# Substitutions in a minibinder against a putative bacterial 3-hydroxyacyl-thioester dehydratase

Target dehydratase: MIEGIAGLKELVGEHLGYSPYTTVTQEQVQLFADATGDQQWIHVDVERAKSGPFGGPIAHGYLTLSLGPMLSPQIFAVTGIAMGVNYGAGKIRFPSPVPVGSNVRLGVTLKAVDDIDGGAQVTQEFVFEVEGASKPSCVAEVIFRYYE

Starting minibinder, 65 residues: GELSKDDFDDEEAYEIYLSYREEALKRHEEKKKNGEITEEEVKEKMKEFEDFFLEAVKNGDAFLF

A model of the two together, with the target as the first chain:
Amino acid sequence: MIEGIAGLKELVGEHLGYSPYTTVTQEQVQLFADATGDQQWIHVDVERAKSGPFGGPIAHGYLTLSLGPMLSPQIFAVTGIAMGVNYGAGKIRFPSPVPVGSNVRLGVTLKAVDDIDGGAQVTQEFVFEVEGASKPSCVAEVIFRYYE
Amino acid sequence: GELSKDDFDDEEAYEIYLSYREEALKRHEEKKKNGEITEEEVKEKMKEFEDFFLEAVKNGDAFLF
Repeated sequence: MIEGIAGLKELVGEHLGYSPYTTVTQEQVQLFADATGDQQWIHVDVERAKSGPFGGPIAHGYLTLSLGPMLSPQIFAVTGIAMGVNYGAGKIRFPSPVPVGSNVRLGVTLKAVDDIDGGAQVTQEFVFEVEGASKPSCVAEVIFRYYE
Repeated sequence: GELSKDDFDDEEAYEIYLSYREEALKRHEEKKKNGEITEEEVKEKMKEFEDFFLEAVKNGDAFLF
């Protein structure tokens, strides 16, 4: 547990740790496709994807990023926050694919904590990694606002 | 064959291609290890992969993965 905004400020520049691995399943990918309308065959047409140039289906890049809210609380938590807002994002890159069936984890680095009226704006770097891959599947600057 | 940096508009696009190529190859090699396909079939699938990316680059197609 990180003790409030003051505790966060003490950790600027530090890597806060990794989540456990979670498996990205075909069922999750189909649900994401249904929710967003991105029904591209490389994600959801399992037989075509298996026979295709990628050797099997891959998850949507945005699905990977969307795992953040589920994985981040498994790394750290901040006390004394009445409300947290998913405020925005900076640069986002998807350097490598997420094969369906692979295990993914999140690592978080705290980049900045800036005072705002009633709280702080907190900038974090999310790095999503597939177990056994040489490059991350997603690298994103994410911006939250925490109000006490 | 394997595409080169000159087939891409910028270095980042080339690096993404290399990452996807690496993962595709790993998947086909695993199938070979499991007896599902032969070494020659791996070569064929990788040629299909290279052709896929080369055609997209030539046509200026956008890919959203």

The site centers on two target loops, one bearing Pro53 and Phe54, the other running from Phe94 to Pro99, with the target's basic Lys91, Arg93 and Lys135 nearby. Binder helix 1 spans both loops, helix 2 rests against the first, and the binder's tail reaches target Gln40, Ile42 and Gly61.

Nothing is assayed here: all structures and effects on binding are model predictions. Substitutions always refer to the binder, and each design is compared with the parent sequence, the best one up to that point.

## Design 1: p.Glu23Trp/p.Phe52Tyr/p.Phe65Asn

The p.Glu23Trp/p.Phe52Tyr/p.Phe65Asn variant's predicted engagement with the target likely remains steady. Binder Trp23 extends its packing from target Pro97 to Phe54 and Pro99, while binder Tyr52 trades target Phe54 for Trp41 and Ile42. Binder Asn65 gives up packing against target Ile42 and Phe54. Gains and losses may cancel, and the parent sequence stays.

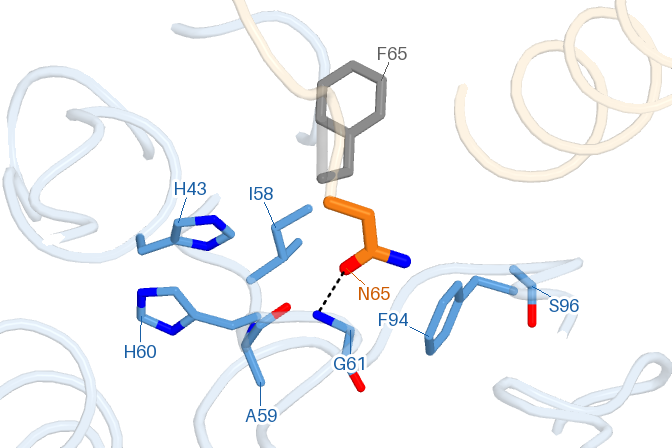
p.Phe65Asn near target Ile58, His60 and Gly61, with the old side chain gray, the new one orange and target residues blue. Each close-up shows one of several predicted models, with close polar atoms joined by dashes; the text counts only contacts that most of the models share.

## Design 2: p.Glu15Gln/p.Arg27Leu/p.Phe52Arg

Per the model, p.Glu15Gln/p.Arg27Leu/p.Phe52Arg probably lowers affinity. In the parent sequence, Glu15 pairs with target Lys135, binder Arg27 hydrogen-bonds to the target backbone at Gly56 and Pro57, and binder Phe52 covers target Pro53 and Phe54. The variant cannot be placed reliably, but a charge on that nonpolar patch is one plausible cost.

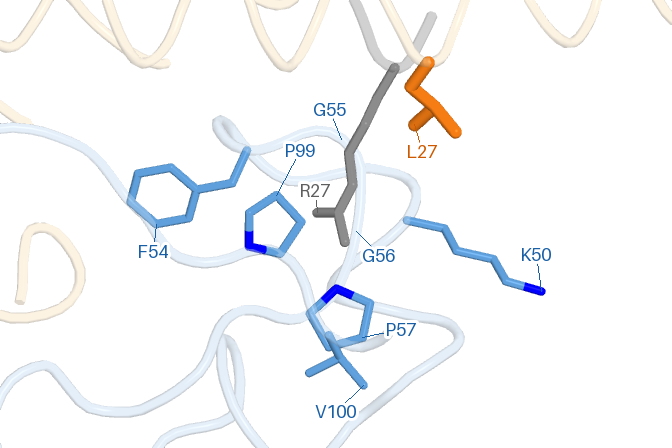
p.Arg27Leu beside target Gly55, Gly56, Pro57 and Pro99.

## Design 3: p.Tyr20Asn

In the predictions, p.Tyr20Asn appears to compromise binding. The binder's Tyr20 ring lies against target Phe54, Ser96 and Pro97. No dependable structure emerges for the variant, so it is only an inference that this parent sequence relies on the ring's packing.

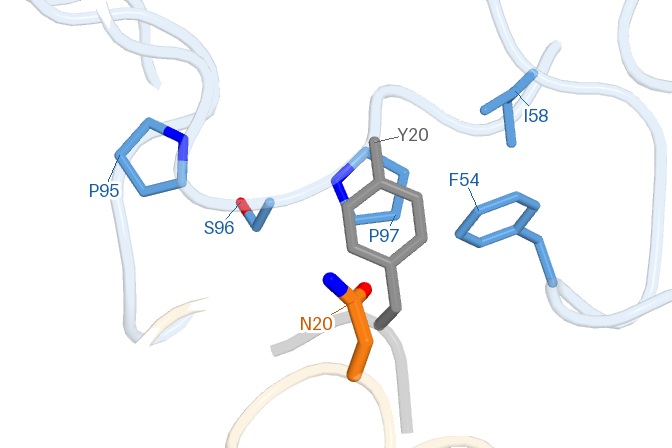
p.Tyr20Asn among target Phe54, Ser96 and Pro97.

## Design 4: p.His28Asn/p.Lys33Asp/p.Leu64Val

With p.His28Asn/p.Lys33Asp/p.Leu64Val, modelled engagement likely fades. Beforehand, binder His28 only grazes the target's Phe54 loop, binder Lys33 has no lasting contact, and binder Leu64 bonds to target Gln40 through its backbone. These contacts do not explain the loss, and the variant's position is uncertain.

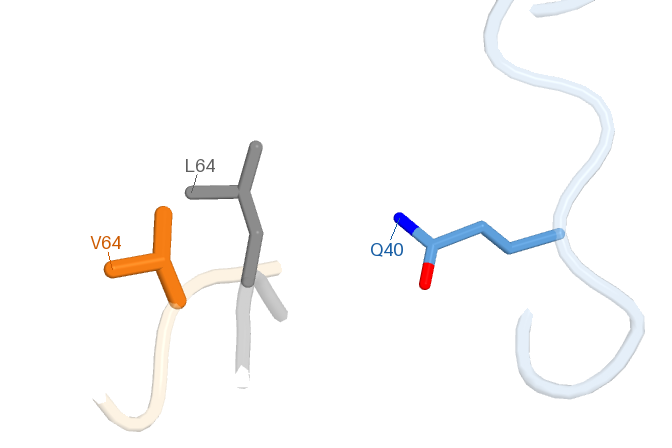
p.Leu64Val next to target Gln40.

## Design 5: p.Glu15Trp/p.Ala24Met/p.Arg27Phe

According to the model, p.Glu15Trp/p.Ala24Met/p.Arg27Phe probably reduces affinity. It removes the acid paired with target Lys135 and the arginine bonded to the target backbone. Binder Ala24 sits against target Phe54, where methionine may be too large, although the new geometry is unresolved.

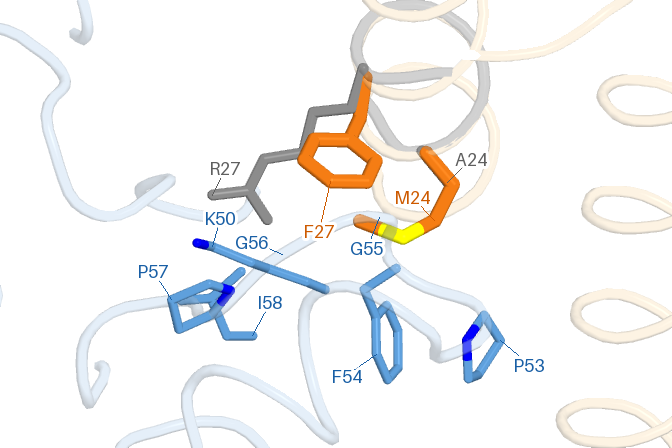
p.Arg27Phe/p.Ala24Met laid onto the parent's pose, near target Phe54, Gly55 and Gly56.

## Design 6: p.Ile16Asp/p.Phe49Leu/p.Asp51Ala

As computed, p.Ile16Asp/p.Phe49Leu/p.Asp51Ala appears to boost binding. Where binder Ile16 hardly meets the target, Asp16 forms a salt bridge with target Arg93 and rests on Pro95. Binder Leu49 preserves packing against target Pro53 and Phe54, and binder position 51 stays out of steady contact. The new charge pair is a plausible contributor, though not tested alone. This design becomes the parent sequence.

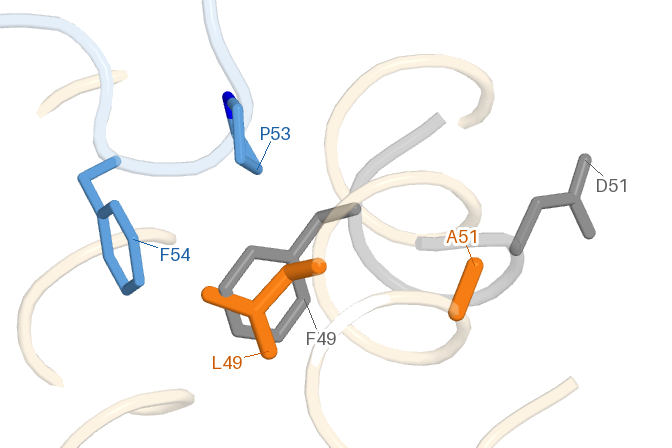
p.Phe49Leu/p.Asp51Ala with target Pro53 and Phe54.

## Design 7: p.Asp16Gln/p.Lys31His/p.Leu49Lys

Predicted engagement likely weakens with p.Asp16Gln/p.Lys31His/p.Leu49Lys. The bound arrangement is unclear, but glutamine cannot keep the salt bridge to target Arg93, and histidine may fall short of the target backbone at Lys50 and Gly55. Binder Lys49 would also bring charge to target Pro53 and Phe54.

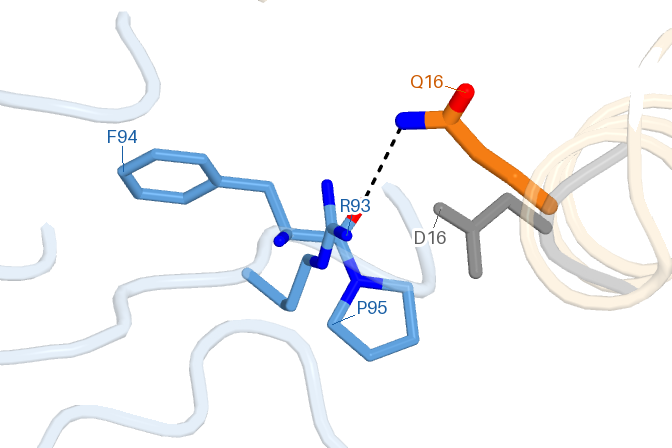
p.Asp16Gln facing target Arg93, Phe94 and Pro95.

## Design 8: p.Ser19Ala/p.Ala24Leu/p.Arg27Lys

In the predictions, p.Ser19Ala/p.Ala24Leu/p.Arg27Lys appears to compromise binding severely. Binder Ser19 loses the hydroxyl that bonds to target Pro95 and Ser96. Leucine may crowd target Phe54, and lysine may not reproduce arginine's spread of hydrogen bonds to the target backbone. Without a trustworthy structure, these explanations remain tentative.

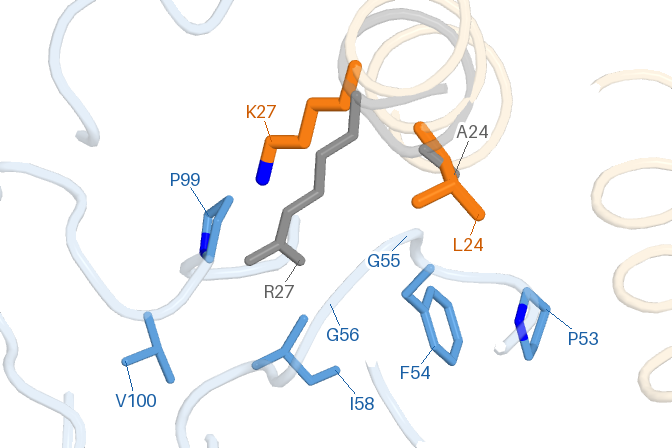
p.Arg27Lys/p.Ala24Leu overlaid on the parent's pose, with target Pro53, Phe54 and Gly56.

## Design 9: p.Glu12Asp/p.Ser19Gly/p.Phe52Met

The p.Glu12Asp/p.Ser19Gly/p.Phe52Met variant's modelled engagement likely intensifies. Binder Asp12 keeps the salt bridges to target Lys91 and Arg93 and adds a backbone hydrogen bond to the latter. Binder Met52 covers target Pro53 as well as Phe54. Binder Gly19 sheds serine's hydrogen bonds, but its small size may let the helix settle against the target. All three substitutions are carried forward.

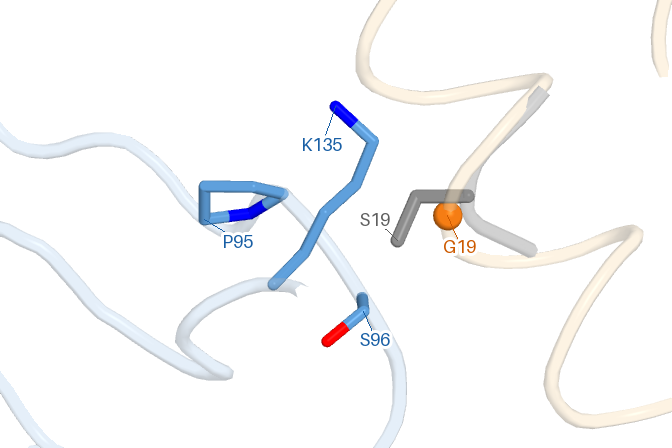
p.Ser19Gly near target Pro95, Ser96 and Lys135.

## Design 10: p.Asp12Tyr/p.Gly19Thr/p.Lys31Glu

Per the model, p.Asp12Tyr/p.Gly19Thr/p.Lys31Glu probably lowers affinity sharply. Tyrosine removes the charge paired with target Lys91 and Arg93, and threonine may crowd the target's Pro95 loop. Glutamate cannot donate lysine's hydrogen bonds to the target backbone at Lys50 and Gly55. No reliable complex is available to separate these effects.

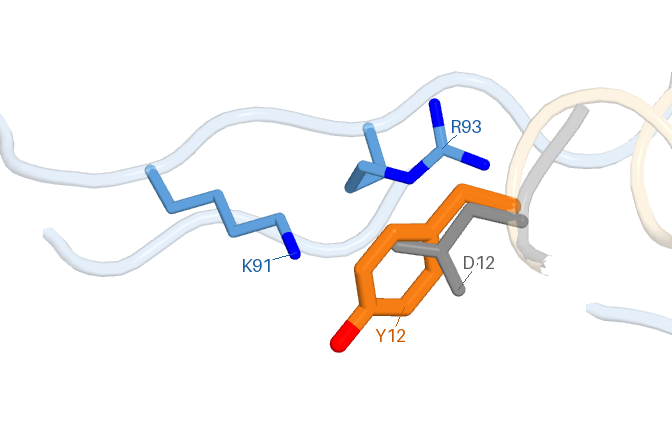
p.Asp12Tyr laid onto the parent's pose, beside target Lys91 and Arg93.

## Design 11: p.Asp12His/p.Ala24Thr/p.Glu48Ser

As computed, p.Asp12His/p.Ala24Thr/p.Glu48Ser appears to impair binding. Binder His12 loses aspartate's salt bridges and merely brushes target Lys91. Binder Thr24 still meets target Phe54, and binder Ser48 gains packing against target Pro53, so the lost charge pairing seems the likeliest cause.

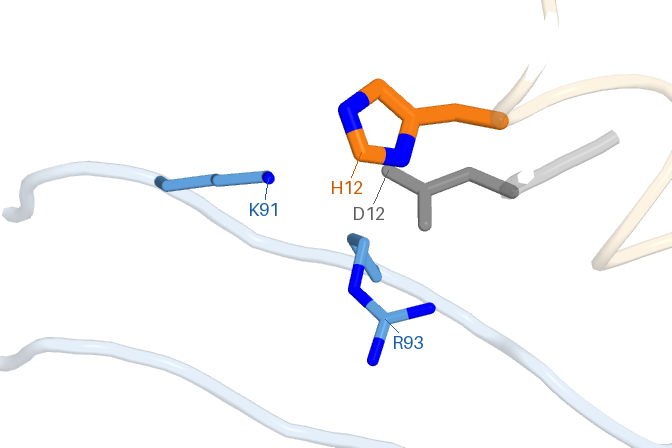
p.Asp12His with target Lys91 and Arg93.

## Design 12: p.Tyr20Val/p.Glu23Leu/p.Phe63Tyr

With p.Tyr20Val/p.Glu23Leu/p.Phe63Tyr, predicted engagement likely fades steeply. Binder Val20 retains target Phe54 and Pro97 but loses Pro95 and Ser96. Binder Leu23 adds contact with target Pro99, while binder position 63 still has no regular partner. Valine's short reach and poor helix propensity may matter, but the contacts hardly explain so large a drop.

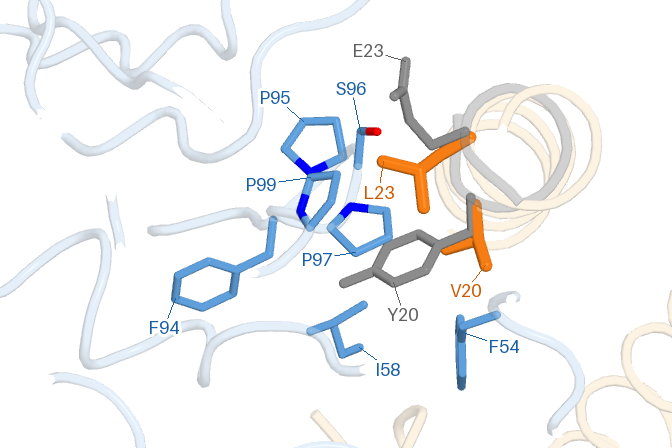
p.Tyr20Val/p.Glu23Leu near target Phe54, Pro95, Pro97 and Pro99.

## Design 13: p.Tyr20Asn

According to the model, p.Tyr20Asn probably boosts affinity. Binder Asn20 gives up tyrosine's contact with target Phe54 and hydrogen-bonds to the target backbone at Phe94 and Pro95, a role suited to a small amide. Binder Asp16 also gains packing against target Arg93 and Phe94.

The same substitution is unfavorable in design 3. The changes adopted since then, perhaps binder Asp16 and Gly19 nearby, may position the amide to reach the loop. Asn20 joins the parent sequence.

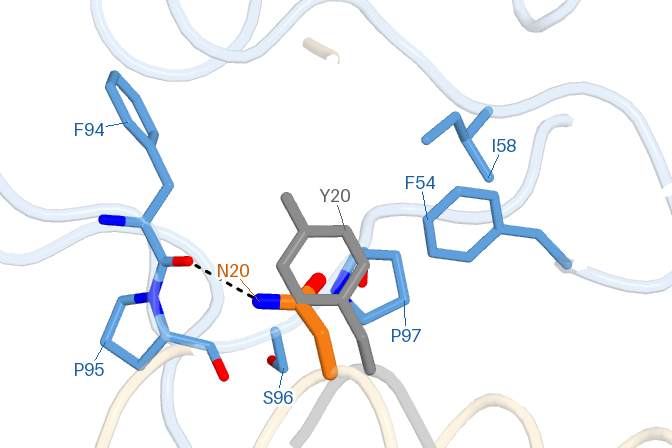
p.Tyr20Asn alongside target Phe94, Pro95 and Ser96.

## Design 14: p.Glu23Trp/p.Lys45Arg/p.Phe63Leu

In the predictions, p.Glu23Trp/p.Lys45Arg/p.Phe63Leu appears to strengthen binding. Binder Trp23 exchanges hydrogen bonds to target Ser134 for broad nonpolar contact with Phe54, Pro97 and Pro99. Binder Arg45 bonds to the target backbone at Lys50 instead of Ser51, and binder Leu63 newly reaches target Tyr62. Tryptophan also occurs in the neutral design 1, so it cannot take sole credit. All three substitutions are kept.

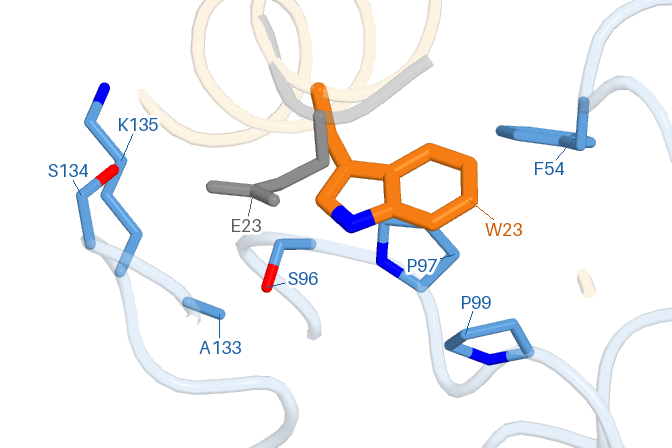
p.Glu23Trp among target Phe54, Pro97, Pro99 and Ser134.

## Design 15: p.Arg27Leu/p.Glu48Lys/p.Leu63Asp

Modelled engagement likely holds steady with p.Arg27Leu/p.Glu48Lys/p.Leu63Asp. Binder Leu27 loses a hydrogen bond to the backbone of target Phe54, and binder Asp63 leaves target Tyr62. Binder Lys48 swaps packing against target Trp41 for a bond to the Ser51 backbone, which may compensate. The parent sequence is unchanged.

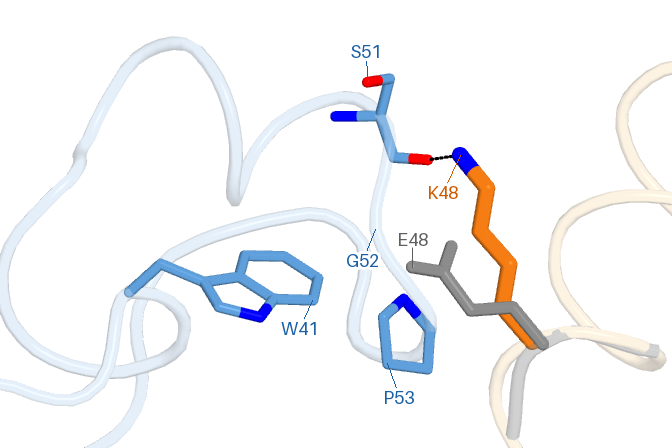
p.Glu48Lys near target Trp41, Ser51 and Pro53.

## Design 16: p.Arg27Gln/p.His28Asp/p.Leu63Tyr

Per the model, p.Arg27Gln/p.His28Asp/p.Leu63Tyr probably lowers affinity. Binder Gln27 and Asp28 make no stable contact, and binder Tyr63 leaves target Tyr62 to skim Gln40. Because design 15 tolerates changes at binder positions 27 and 63, suspicion falls on losing His28, which bonds to the backbone of target Pro53 and lies against Phe54.

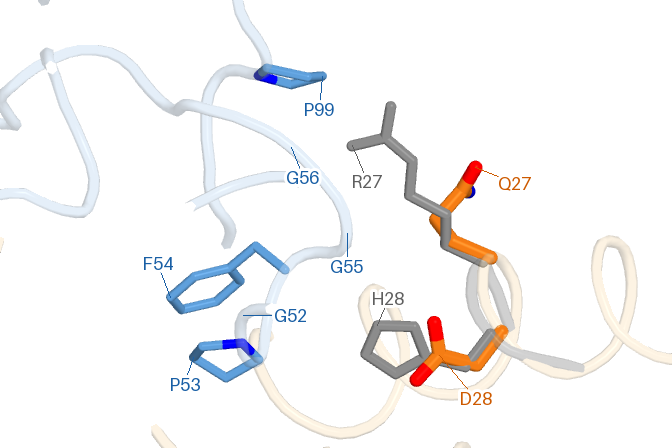
p.Arg27Gln/p.His28Asp beside target Pro53, Phe54 and Gly55.

## The resulting sequence

Design 14 is the best overall, with a confidently modelled interface and far better predicted binding than the start. It accumulates the substitutions of designs 6, 9, 13 and 14.

Final minibinder: GELSKDDFDDEDAYEDYLGNREWALKRHEEKKKNGEITEEEVKERMKELEAMFLEAVKNGDALLF

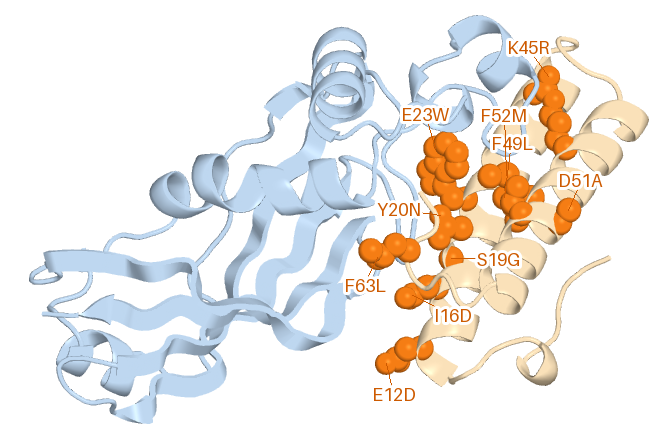
The whole complex, with the target pale blue, the binder pale orange and side chains that differ from the start as orange spheres.

## What this target wants from a binder

The predictions favor short acids at binder positions 12 and 16, facing the target's Lys91 and Arg93 patch. They favor glycine at binder position 19 and, in that setting, asparagine at 20 to bond with the target backbone at Phe94 and Pro95. Around target Pro53, Phe54 and Pro97, they favor nonpolar binder side chains: tryptophan at 23, leucine at 49 and methionine at 52. Binder His28, Lys31 and Arg45 supply hydrogen bonds to the backbone of the target's Phe54 loop, while binder positions 27 and 63 appear more tolerant.

Designs fare worse when they remove the acid at binder position 12 or 16, enlarge Ala24, put positive charge at 49 or 52, replace His28 or Lys31, or place a β-branched residue at 19 or 20. These are inferences from grouped substitutions. Only p.Tyr20Asn is tested alone, and its opposite outcomes suggest revisiting a rejected substitution once its neighbors have changed.